Designing a nanobody against dTTP/UTP pyrophosphatase

The target is dTTP/UTP pyrophosphatase, an enzyme that hydrolyses the nucleotides dTTP and UTP. The nanobody's site on it spans the face of a helix, neighbouring loops and a strand.

Target sequence: MNREIILASSSPRRVELLKQIGLPFRVFCCEVDETPPPGLNPGQLVELLAERKAAGIAGKVDRGIVLGADTVVVCQGQLLGKPLDAEDAARMLGKLQGGAHEVYTGVALVEAESGRRSVTHEKTVVYFRPLGENEIRRYAATGEPLDKAGAYAVQGLAAVFIHRLEGCYTNVVGLPLARLAVMLKEFGYEVL

Starting nanobody (VHH): EVQLVESGGGLVQPGGSLRLSCAASRFKLKVYSMYWVRQAPGKGLEWVSEIKPNDGSTKYPDSVKGRFTISRDNAKNTLYLQMNSLRPEDTAVYYCAAGLGPRRFGPGRPIIEYRGQGTLVTVSS

Predicted starting complex, target first:
């Protein structure tokens, strides 16, 4: 394989996921406007933002498959962003505890040479066990939530909160690897 | 900074032809869905053509189908609109636009990432 993968994301979690599957890549990302247009559901939103990130980088390079991604957390129809501080993290975790929420990740591949693209999303339902206020406050105080949408990391300490997943685990981390592998096949790129 | 600059507008008689150009800088046209949209006096924006990034497939609304042809030259990073058999109702400011369209929305409702300043086309006797 002579095709380069370019990750249009600065997310450490996405970097580690690509390393986990041995996929050679380099990082090249730029800031993009993440303001949601009105009238998009969460799947459409993450697809748009993933595509925006990938296309922006594909327009700046001569060759390669540019990978863009975007992740949102939805609880009871409401988008949850990154918490402002530990108290905001505790507030968000209070909404998530004892119930289900959804994680959507959009994935976009754009071939820089041709403009050929594939864009889709993955949805995973995450179930938290009931949490007491003291558990929530102790977790928020660790700092782990502060750079995470929905105020938790599935690969970290919050693993002890998660009772069940329906869907793709790596989607919750930040990049649905099974779906990515299928998308790369469409471009003639075999991961394994 | 990304720029789209339209040119080629002007005054033309009914039945005449014009060729519009749109020069792009600081991004490559081939990675976006490219559009011509127009705004007639007192009206909203109306898309009049689309060219897709990968296979170069094109779409047109019935109002211009058969009369207008969108094309691009990736080497010159330039988008074109050939307008034939012009009618007075084609009078408008024509804008070049780059968009990302979810496959589910279709060509009539693009999410516009960049748009130029426009070029005026007047079709009048």
């Amino acid at each position: 394989m002579n095709r380069e993968i370019i990750l249009a994301s600065s997310s450490p979690r996405r970097v580690e996921l690509l390393k986990q599957i041995g996929l050679p890549f380099r990082v090249f990302c730029c800031e993009v406007d993440e303001t949601p247009p009105p009238g998009l559901n969460p799947g459409q939103l993450v697809e748009l933002l993933a595509e925006r990130k990938a296309a922006g980088i594909a327009g700046k390079v001569d060759r390669g498959i540019v990978l863009g991604a975007d992740t949102v957390v939805v609880c009871q129809g409401q988008l949850l962003g990154k918490p402002l501080d530990a108290e905001d993290a505790a507030r968000m975790l209070g909404k998530l505890q004892g119930g289900a929420h959804e994680v959507y990740t959009g994935v976009a591949l754009v071939e820089a040479e041709s403009g050929r693209r594939s864009v889709t999303h993955e949805k995973t339902v995450v179930y938290f066990r009931p949490l007491g206020e003291n558990e929530i406050r102790r977790y928020a105080a660790t700092g782990e939530p502060l750079d995470k949408a929905g105020a938790y990391a599935v690969q970290g300490l919050a693993a002890v909160f998660i009772h069940r997943l329906e869907g793709c685990y790596t989607n919750v981390v930040g990049l649905p690897l099974a779906r990515l592998a299928v998308m790369l096949k469409e471009f003639g790129y075999e991961v394994l | 900074e990304v720029q789209l600059v339209e040119s080629g507008g002007g005054l033309v008689q009914p039945g005449g032809s014009l060729r519009l150009s749109c020069a792009a800088s600081r991004f490559k046209l081939k990675v976006y869905s490219m559009y011509w949209v127009r705004q007639a006096p007192g009206k909203g924006l109306e898309w009049v053509s689309e060219i897709k990034p990968n296979d170069g497939s094109t779409k047109y609304p019935d109002s211009v189908k058969g009369r207008f042809t969108i094309s691009r030259d990736n080497a010159k990073n330039t988008l074109y609109l050939q307008m034939n058999s012009l009618r007075p109702e084609d009078t408008a400011v024509y804008y070049c636009a780059a968009g990302l369209g979810p496959r589910r929305f279709g060509p009539g409702r693009p999410i516009i990432e960049y748009r130029g300043q426009g070029t005026l086309v007047t079709v009048s006797s």

Every structure and every effect on binding described here is computed rather than measured. Residues are numbered sequentially along each chain, not by an antibody scheme. Each candidate is made from, and compared with, the best design so far, called the parent sequence.

Candidate 1. Problem: Binder Leu100, in CDR3, rests against Glu51 and Arg52 of the target helix. What follows from changing Leu100 to Tyr? Solution: Predicted affinity is lower, and leucine stays. The model finds no reliable placement for this variant, so contacts cannot explain the loss. One possibility is that tyrosine's polar hydroxyl is poorly accommodated where leucine meets the carbon stems of the two charged side chains.

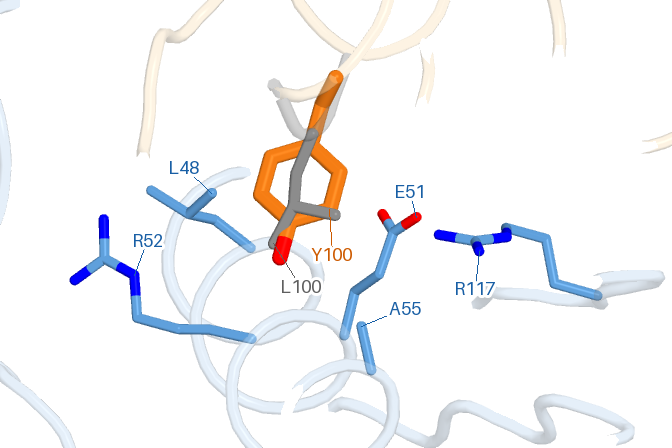
Leu100 to Tyr, with the old side chain in gray, the new one in orange, and target residues including Glu51 and Arg52 in blue. Each close-up shows one of several predicted models, with close polar atoms joined by dashes; the description keeps to bonds found in a majority of the models.

Candidate 2. Problem: In CDR1, Lys30 lies against the target's Glu113 and hydrogen-bonds to its backbone. Does Lys30 to Arg make a difference? Solution: This candidate outperforms the parent sequence in silico and replaces it. Arg30 still touches target Glu113 and now bonds to the backbones of Val61, Asp62, Ala112 and Glu113, while binder Pro53 loses contact with target Arg117. Arginine's guanidinium group offers hydrogen bonds in several directions, which probably lets it bridge the two target loops.

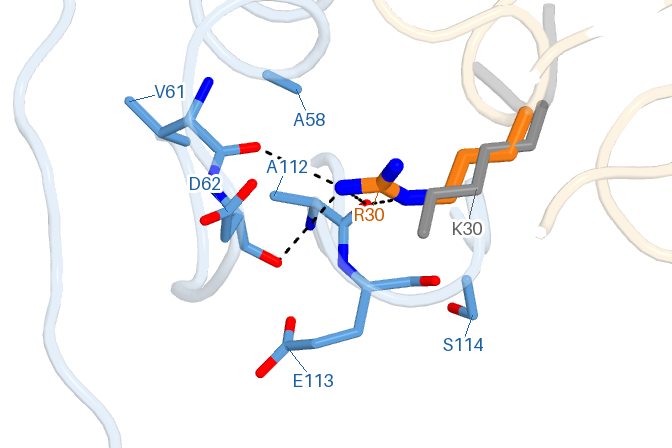
Lys30 to Arg, beside target Val61, Asp62, Ala112 and Glu113.

Candidate 3. Problem: Binder Leu100 now touches target Leu48 as well as Glu51 and Arg52. How does Leu100 to Asp fare? Solution: It is far less likely to bind, by the model, and is dropped. No dependable pose emerges. Although target Arg52 offers an opposite charge, a short carboxylate probably sacrifices nonpolar packing and may be repelled by Glu51.

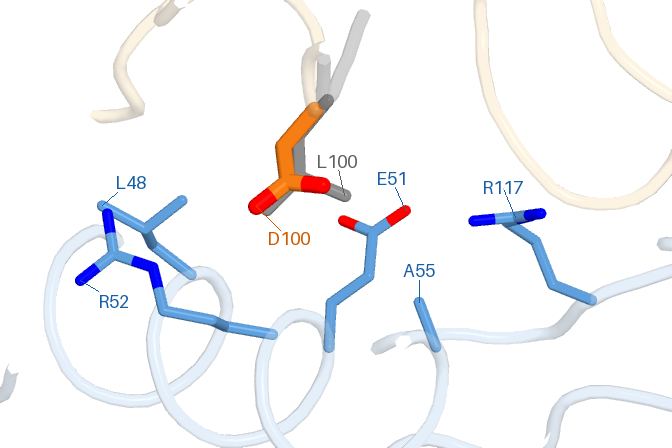
Leu100 to Asp, laid onto the earlier design's pose near target Leu48, Glu51 and Arg52.

Candidate 4. Problem: Arg26 and Leu29 in CDR1 have no lasting contact with the target, while Asn54 in CDR2 leans on target Arg116. What comes of combining Arg26 to Pro, Leu29 to Ile and Asn54 to Gly? Solution: Predicted affinity is higher, and all three edits are carried forward. Pro26 and Ile29 also lack steady contacts, but Gly54 forms a backbone-to-backbone hydrogen bond with target Ser114. Binder Pro53 regains target Arg117, and binder Ile111 loses target Pro37. Glycine's flexibility may let CDR2 settle closer, though no single edit can be given the credit.

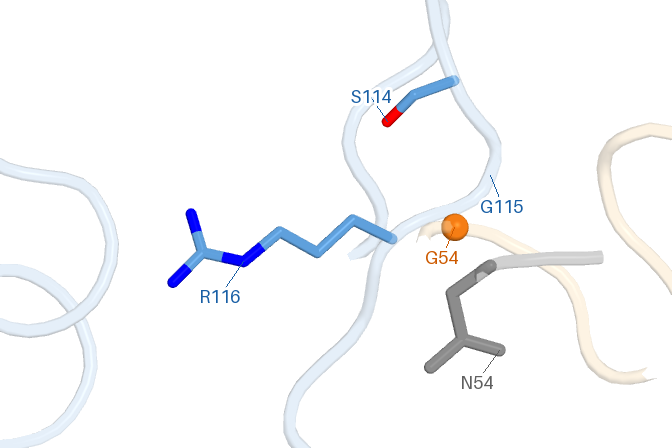
Asn54 to Gly, with target Ser114, Gly115 and Arg116.

Candidate 5. Problem: Binder Arg30 bonds to the backbones of target Ala58, Val61 and Ala112. In CDR3, Pro102 has no stable partner and Arg103 touches target Leu48. What do Arg30 to Gly, Pro102 to Ser and Arg103 to Asn do together? Solution: The candidate underperforms in silico and is set aside. Gly30 only grazes target Ser114 and Gly115, and neither Ser102 nor Asn103 holds a contact. Binder Lys28 takes over the bonds to Val61 and Ala112, and binder Arg104 pairs with target Glu47. Losing the reach of Arg30 is a plausible cause, but the three effects cannot be separated.

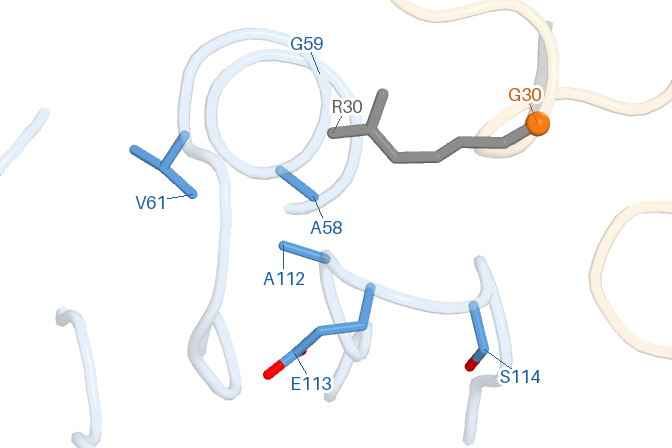
Arg30 to Gly, near target Ala58, Val61, Ala112 and Ser114.

Candidate 6. Problem: Lys28 in CDR1 sits against target Gly59, at the end of the helix. What is the effect of Lys28 to Asn? Solution: By the model, this variant is less likely to bind, so lysine remains. Asn28 keeps the contact and adds hydrogen bonds to the Gly59 backbone. Binder Val31 also reaches target Gly115, and binder Arg104 forms salt bridges with Glu47 and Glu51. These gains do not explain the result. Perhaps lysine's charge matters near target Asp62, its salt-bridge partner in the starting design.

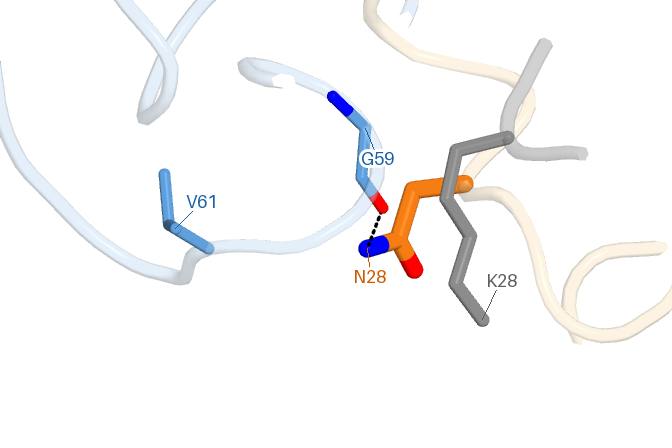
Lys28 to Asn, beside target Gly59 and Val61.

Candidate 7. Problem: In the parent sequence, Arg104 of CDR3 makes no persistent target contact. What happens on changing Arg104 to Tyr? Solution: The design is more likely to bind, by the model, and becomes the parent sequence. Tyr104 lies across target Gln44, Glu47 and Leu48, with hydrogen bonds to Glu51 and to the backbones of Glu47 and Leu48. Its neighbour Arg103 gains a salt bridge to target Glu47, and both touches Val119 and bonds to its backbone. The ring probably suits this helix because it covers surface while presenting a hydroxyl to polar partners.

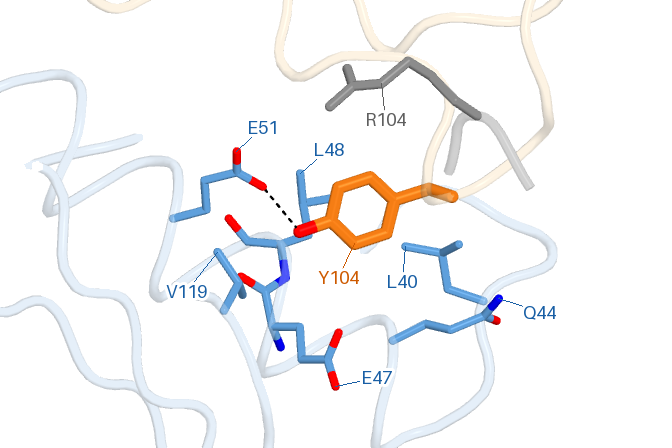
Arg104 to Tyr, with the old binder laid onto the new pose near target Gln44, Glu47, Leu48 and Glu51.

Candidate 8. Problem: The binder's own Glu113, in CDR3, lies against target Arg52 and forms a salt bridge with it. How does the model judge Glu113 to Asn? Solution: Predicted affinity is far lower, and glutamate is retained. Asn113 scarcely reaches Arg52, and binder Tyr32 loses target Ala55, although binder Arg103 gains a salt bridge to Glu51. A shorter, neutral side chain cannot preserve the charge pair, which likely helps to position the nanobody on the helix.

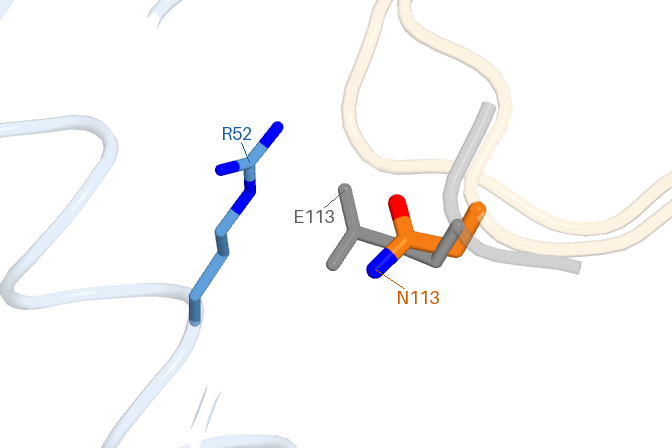
Binder Glu113 to Asn, with target Arg52.

Candidate 9. Problem: Return to binder Leu100, resting on target Glu51 and Arg52. What should we expect from Leu100 to Phe? Solution: The two perform about equally in silico, and the parent sequence keeps leucine. Phe100 touches target Leu48, Glu51, Arg52 and Ala55, and binder Arg30 adds a bond to the Ala58 backbone, without a net benefit. Since a ring is tolerated, the earlier trouble with tyrosine probably lies in its hydroxyl.

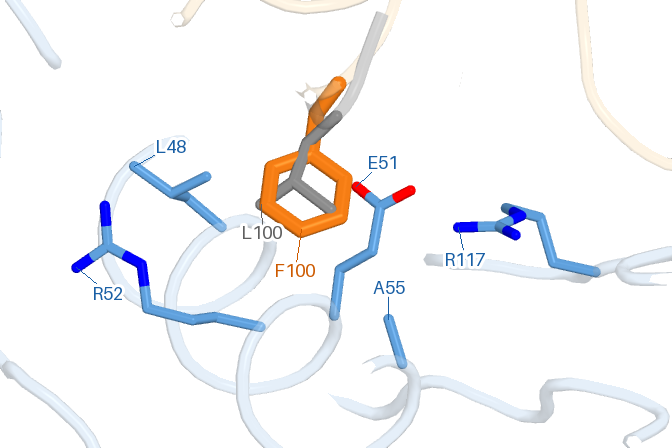
Leu100 to Phe, among target Leu48, Glu51, Arg52 and Ala55.

Candidate 10. Problem: Tyr32 in CDR1 contacts Ala55 on the target helix. Where does Tyr32 to Ala leave the design? Solution: It underperforms by a wide margin in silico, so tyrosine stays. Ala32 merely brushes target Arg117. In CDR3, Arg103 loses its bond to target Val119 and Phe105 loses contact with target Gly39. The large ring likely fills space over the small Ala55 that a methyl group cannot, and may thereby support CDR3 too.

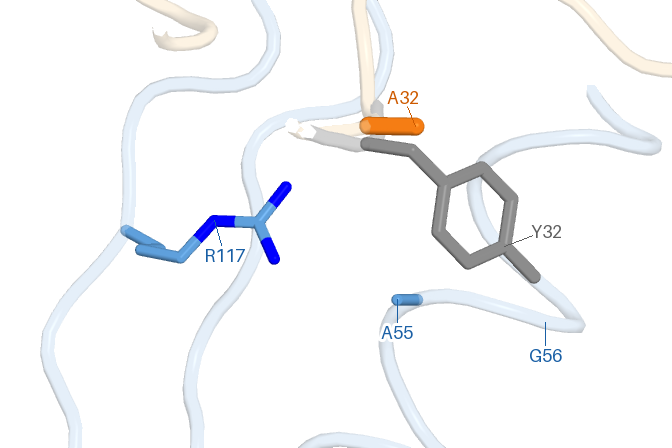
Tyr32 to Ala, near target Ala55, Gly56 and Arg117.

Candidate 11. Problem: Binder Tyr104 covers target Gln44, Glu47 and Leu48, bonding to Glu51 and the helix backbone. How does Tyr104 to His compare? Solution: Predicted affinity is lower, and the edit is not kept. His104 still touches Glu47 and bonds to Glu51, but the other contacts at this position disappear, as does that between binder Phe105 and target Gly39. The smaller ring seems unable to span as much of the helix.

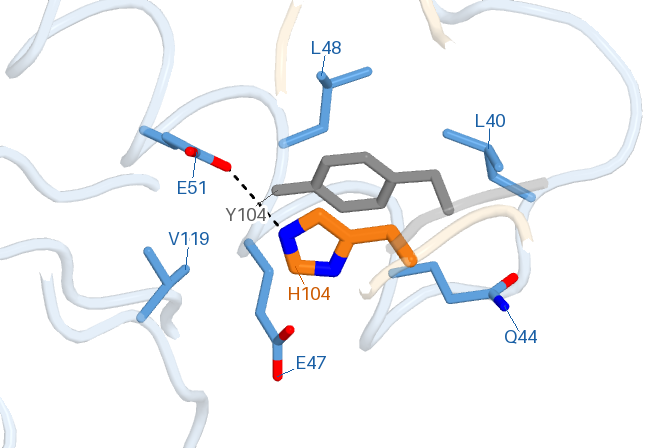
Tyr104 to His, with target Gln44, Glu47, Leu48 and Glu51.

Candidate 12. Problem: Binder Lys28 still rests on target Gly59. What does Lys28 to Leu bring? Solution: The model makes this candidate far less likely to bind, and the parent sequence stands. Leu28 touches Gly59 and shares a backbone hydrogen bond with it. Binder Arg30 gains contacts with target Asp62 and Glu113, and binder Val31 with Gly115. Again the contacts do not account for the loss. Asparagine and leucine both remove a positive charge near an acidic loop, and leucine may also leave a greasy group exposed to water.

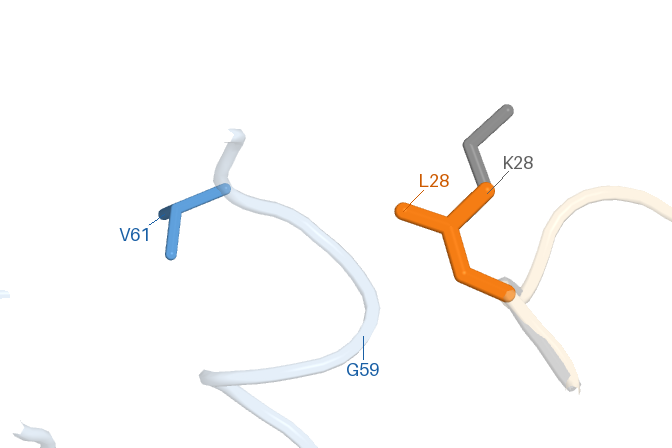
Lys28 to Leu, beside target Gly59 and Val61.

Candidate 13. Problem: Binder Lys28 meets target Gly59, Arg30 bonds to the backbones of target Val61 and Ala112, and Leu100 lies on target Glu51 and Arg52. What results from Lys28 to Arg, Arg30 to Gln and Leu100 to Gln together? Solution: Predicted affinity is much lower, and none is adopted. The model cannot place the binder with confidence. Lost charge at position 30 and added polarity at position 100 are both suspects, but this candidate cannot apportion the blame.

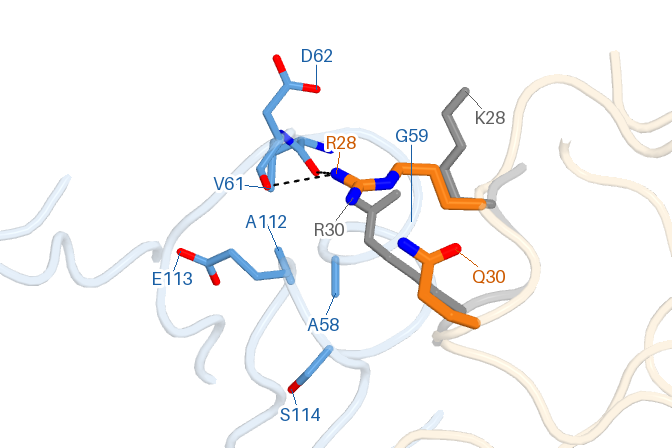
Arg30 to Gln and Lys28 to Arg, near target Gly59, Val61, Asp62 and Ala112.

Candidate 14. Problem: Consider binder Arg30 alone, with its bonds to the target backbone at Val61 and Ala112. What does Arg30 to Thr do? Solution: It greatly underperforms in silico, and arginine is kept. Thr30 makes only glancing contact with target Ser114, Gly115 and Arg117. Binder Lys28 picks up the vacated bonds, while Arg103 trades its bond to target Val119 for a salt bridge with Glu51, and Phe105 leaves target Gly39. Threonine is probably too short to bridge the loops, and Lys28 appears to be a poor stand-in.

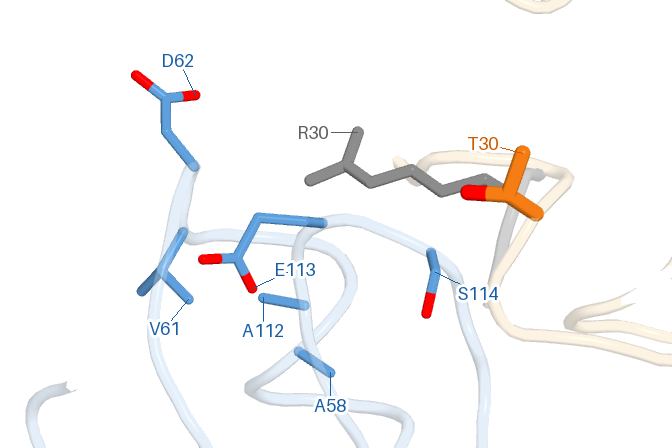
Arg30 to Thr, with target Val61, Ala112 and Ser114.

Candidate 15. Problem: Binder Leu100 contacts target Glu51 and Arg52. How does Leu100 to Gln fare on its own? Solution: The variant is much less likely to bind, by the model, and is discarded. Gln100 touches Leu48 and Glu51 but not Arg52. Binder Tyr32 loses target Ala55, while binder Arg103 switches its salt bridge from Glu47 to Glu51 and loses its bond to Val119. Taken with tyrosine, aspartate and phenylalanine, this suggests that the position needs a wholly nonpolar side chain despite its charged neighbours.

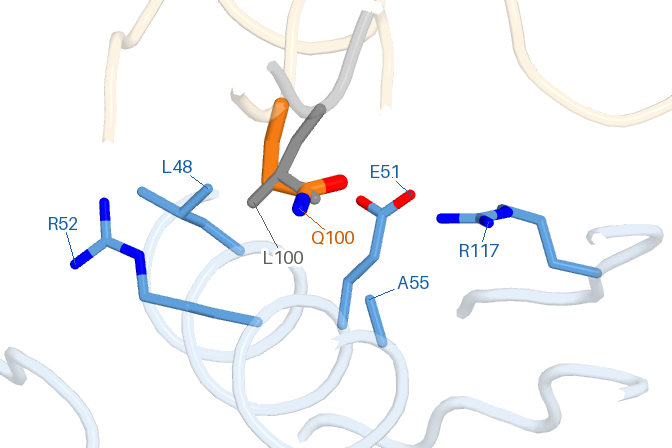
Leu100 to Gln, among target Leu48, Glu51, Arg52 and Ala55.

Candidate 16. Problem: Binder Tyr32 touches target Ala55, Arg103 engages target Glu47 and Val119, and Phe105 rests on the target loop at Gly39 and Leu40. What is the joint effect of Tyr32 to Asp, Arg103 to Tyr and Phe105 to Ile? Solution: Predicted affinity is far lower, leaving the parent sequence unchanged. There is no trustworthy pose to inspect. Removing the ring at position 32 may contribute, as the alanine variant suggests, but the other edits could matter as well.

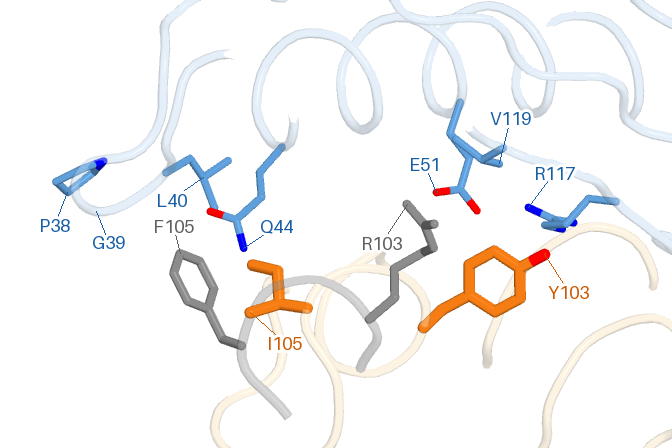
Arg103 to Tyr and Phe105 to Ile, laid onto the earlier design's pose near target Gly39, Leu40 and Val119.

The best design overall is candidate 7, which has a confidently predicted interface and far outperforms the start in silico. It carries Arg26 to Pro, Leu29 to Ile, Lys30 to Arg, Asn54 to Gly and Arg104 to Tyr.

Final nanobody: EVQLVESGGGLVQPGGSLRLSCAASPFKIRVYSMYWVRQAPGKGLEWVSEIKPGDGSTKYPDSVKGRFTISRDNAKNTLYLQMNSLRPEDTAVYYCAAGLGPRYFGPGRPIIEYRGQGTLVTVSS

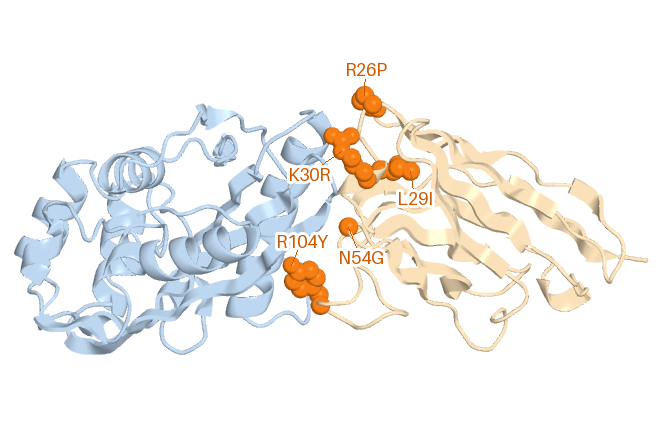
The final complex, with the target in pale blue, the binder in pale orange and side chains that differ from the start as orange spheres.

What, then, does this target want from a binder? Along its helix, the predictions favor a nonpolar leucine or phenylalanine at binder position 100, a large ring at 32 over target Ala55, tyrosine at 104 for both packing and hydrogen bonds, and glutamate at 113 opposite target Arg52. At its loops, they favor arginine at binder position 30 to reach the backbone and lysine at 28. Binder Gly54, Arg103 and Phe105 extend the modelled interface, though none is tested alone.

The predictions argue against polar groups at binder position 100, shorter side chains at 30, 32 and 104, and loss of charge at 28 or 113. They also caution against judging by contacts alone, since an edit can add hydrogen bonds and still lower predicted affinity.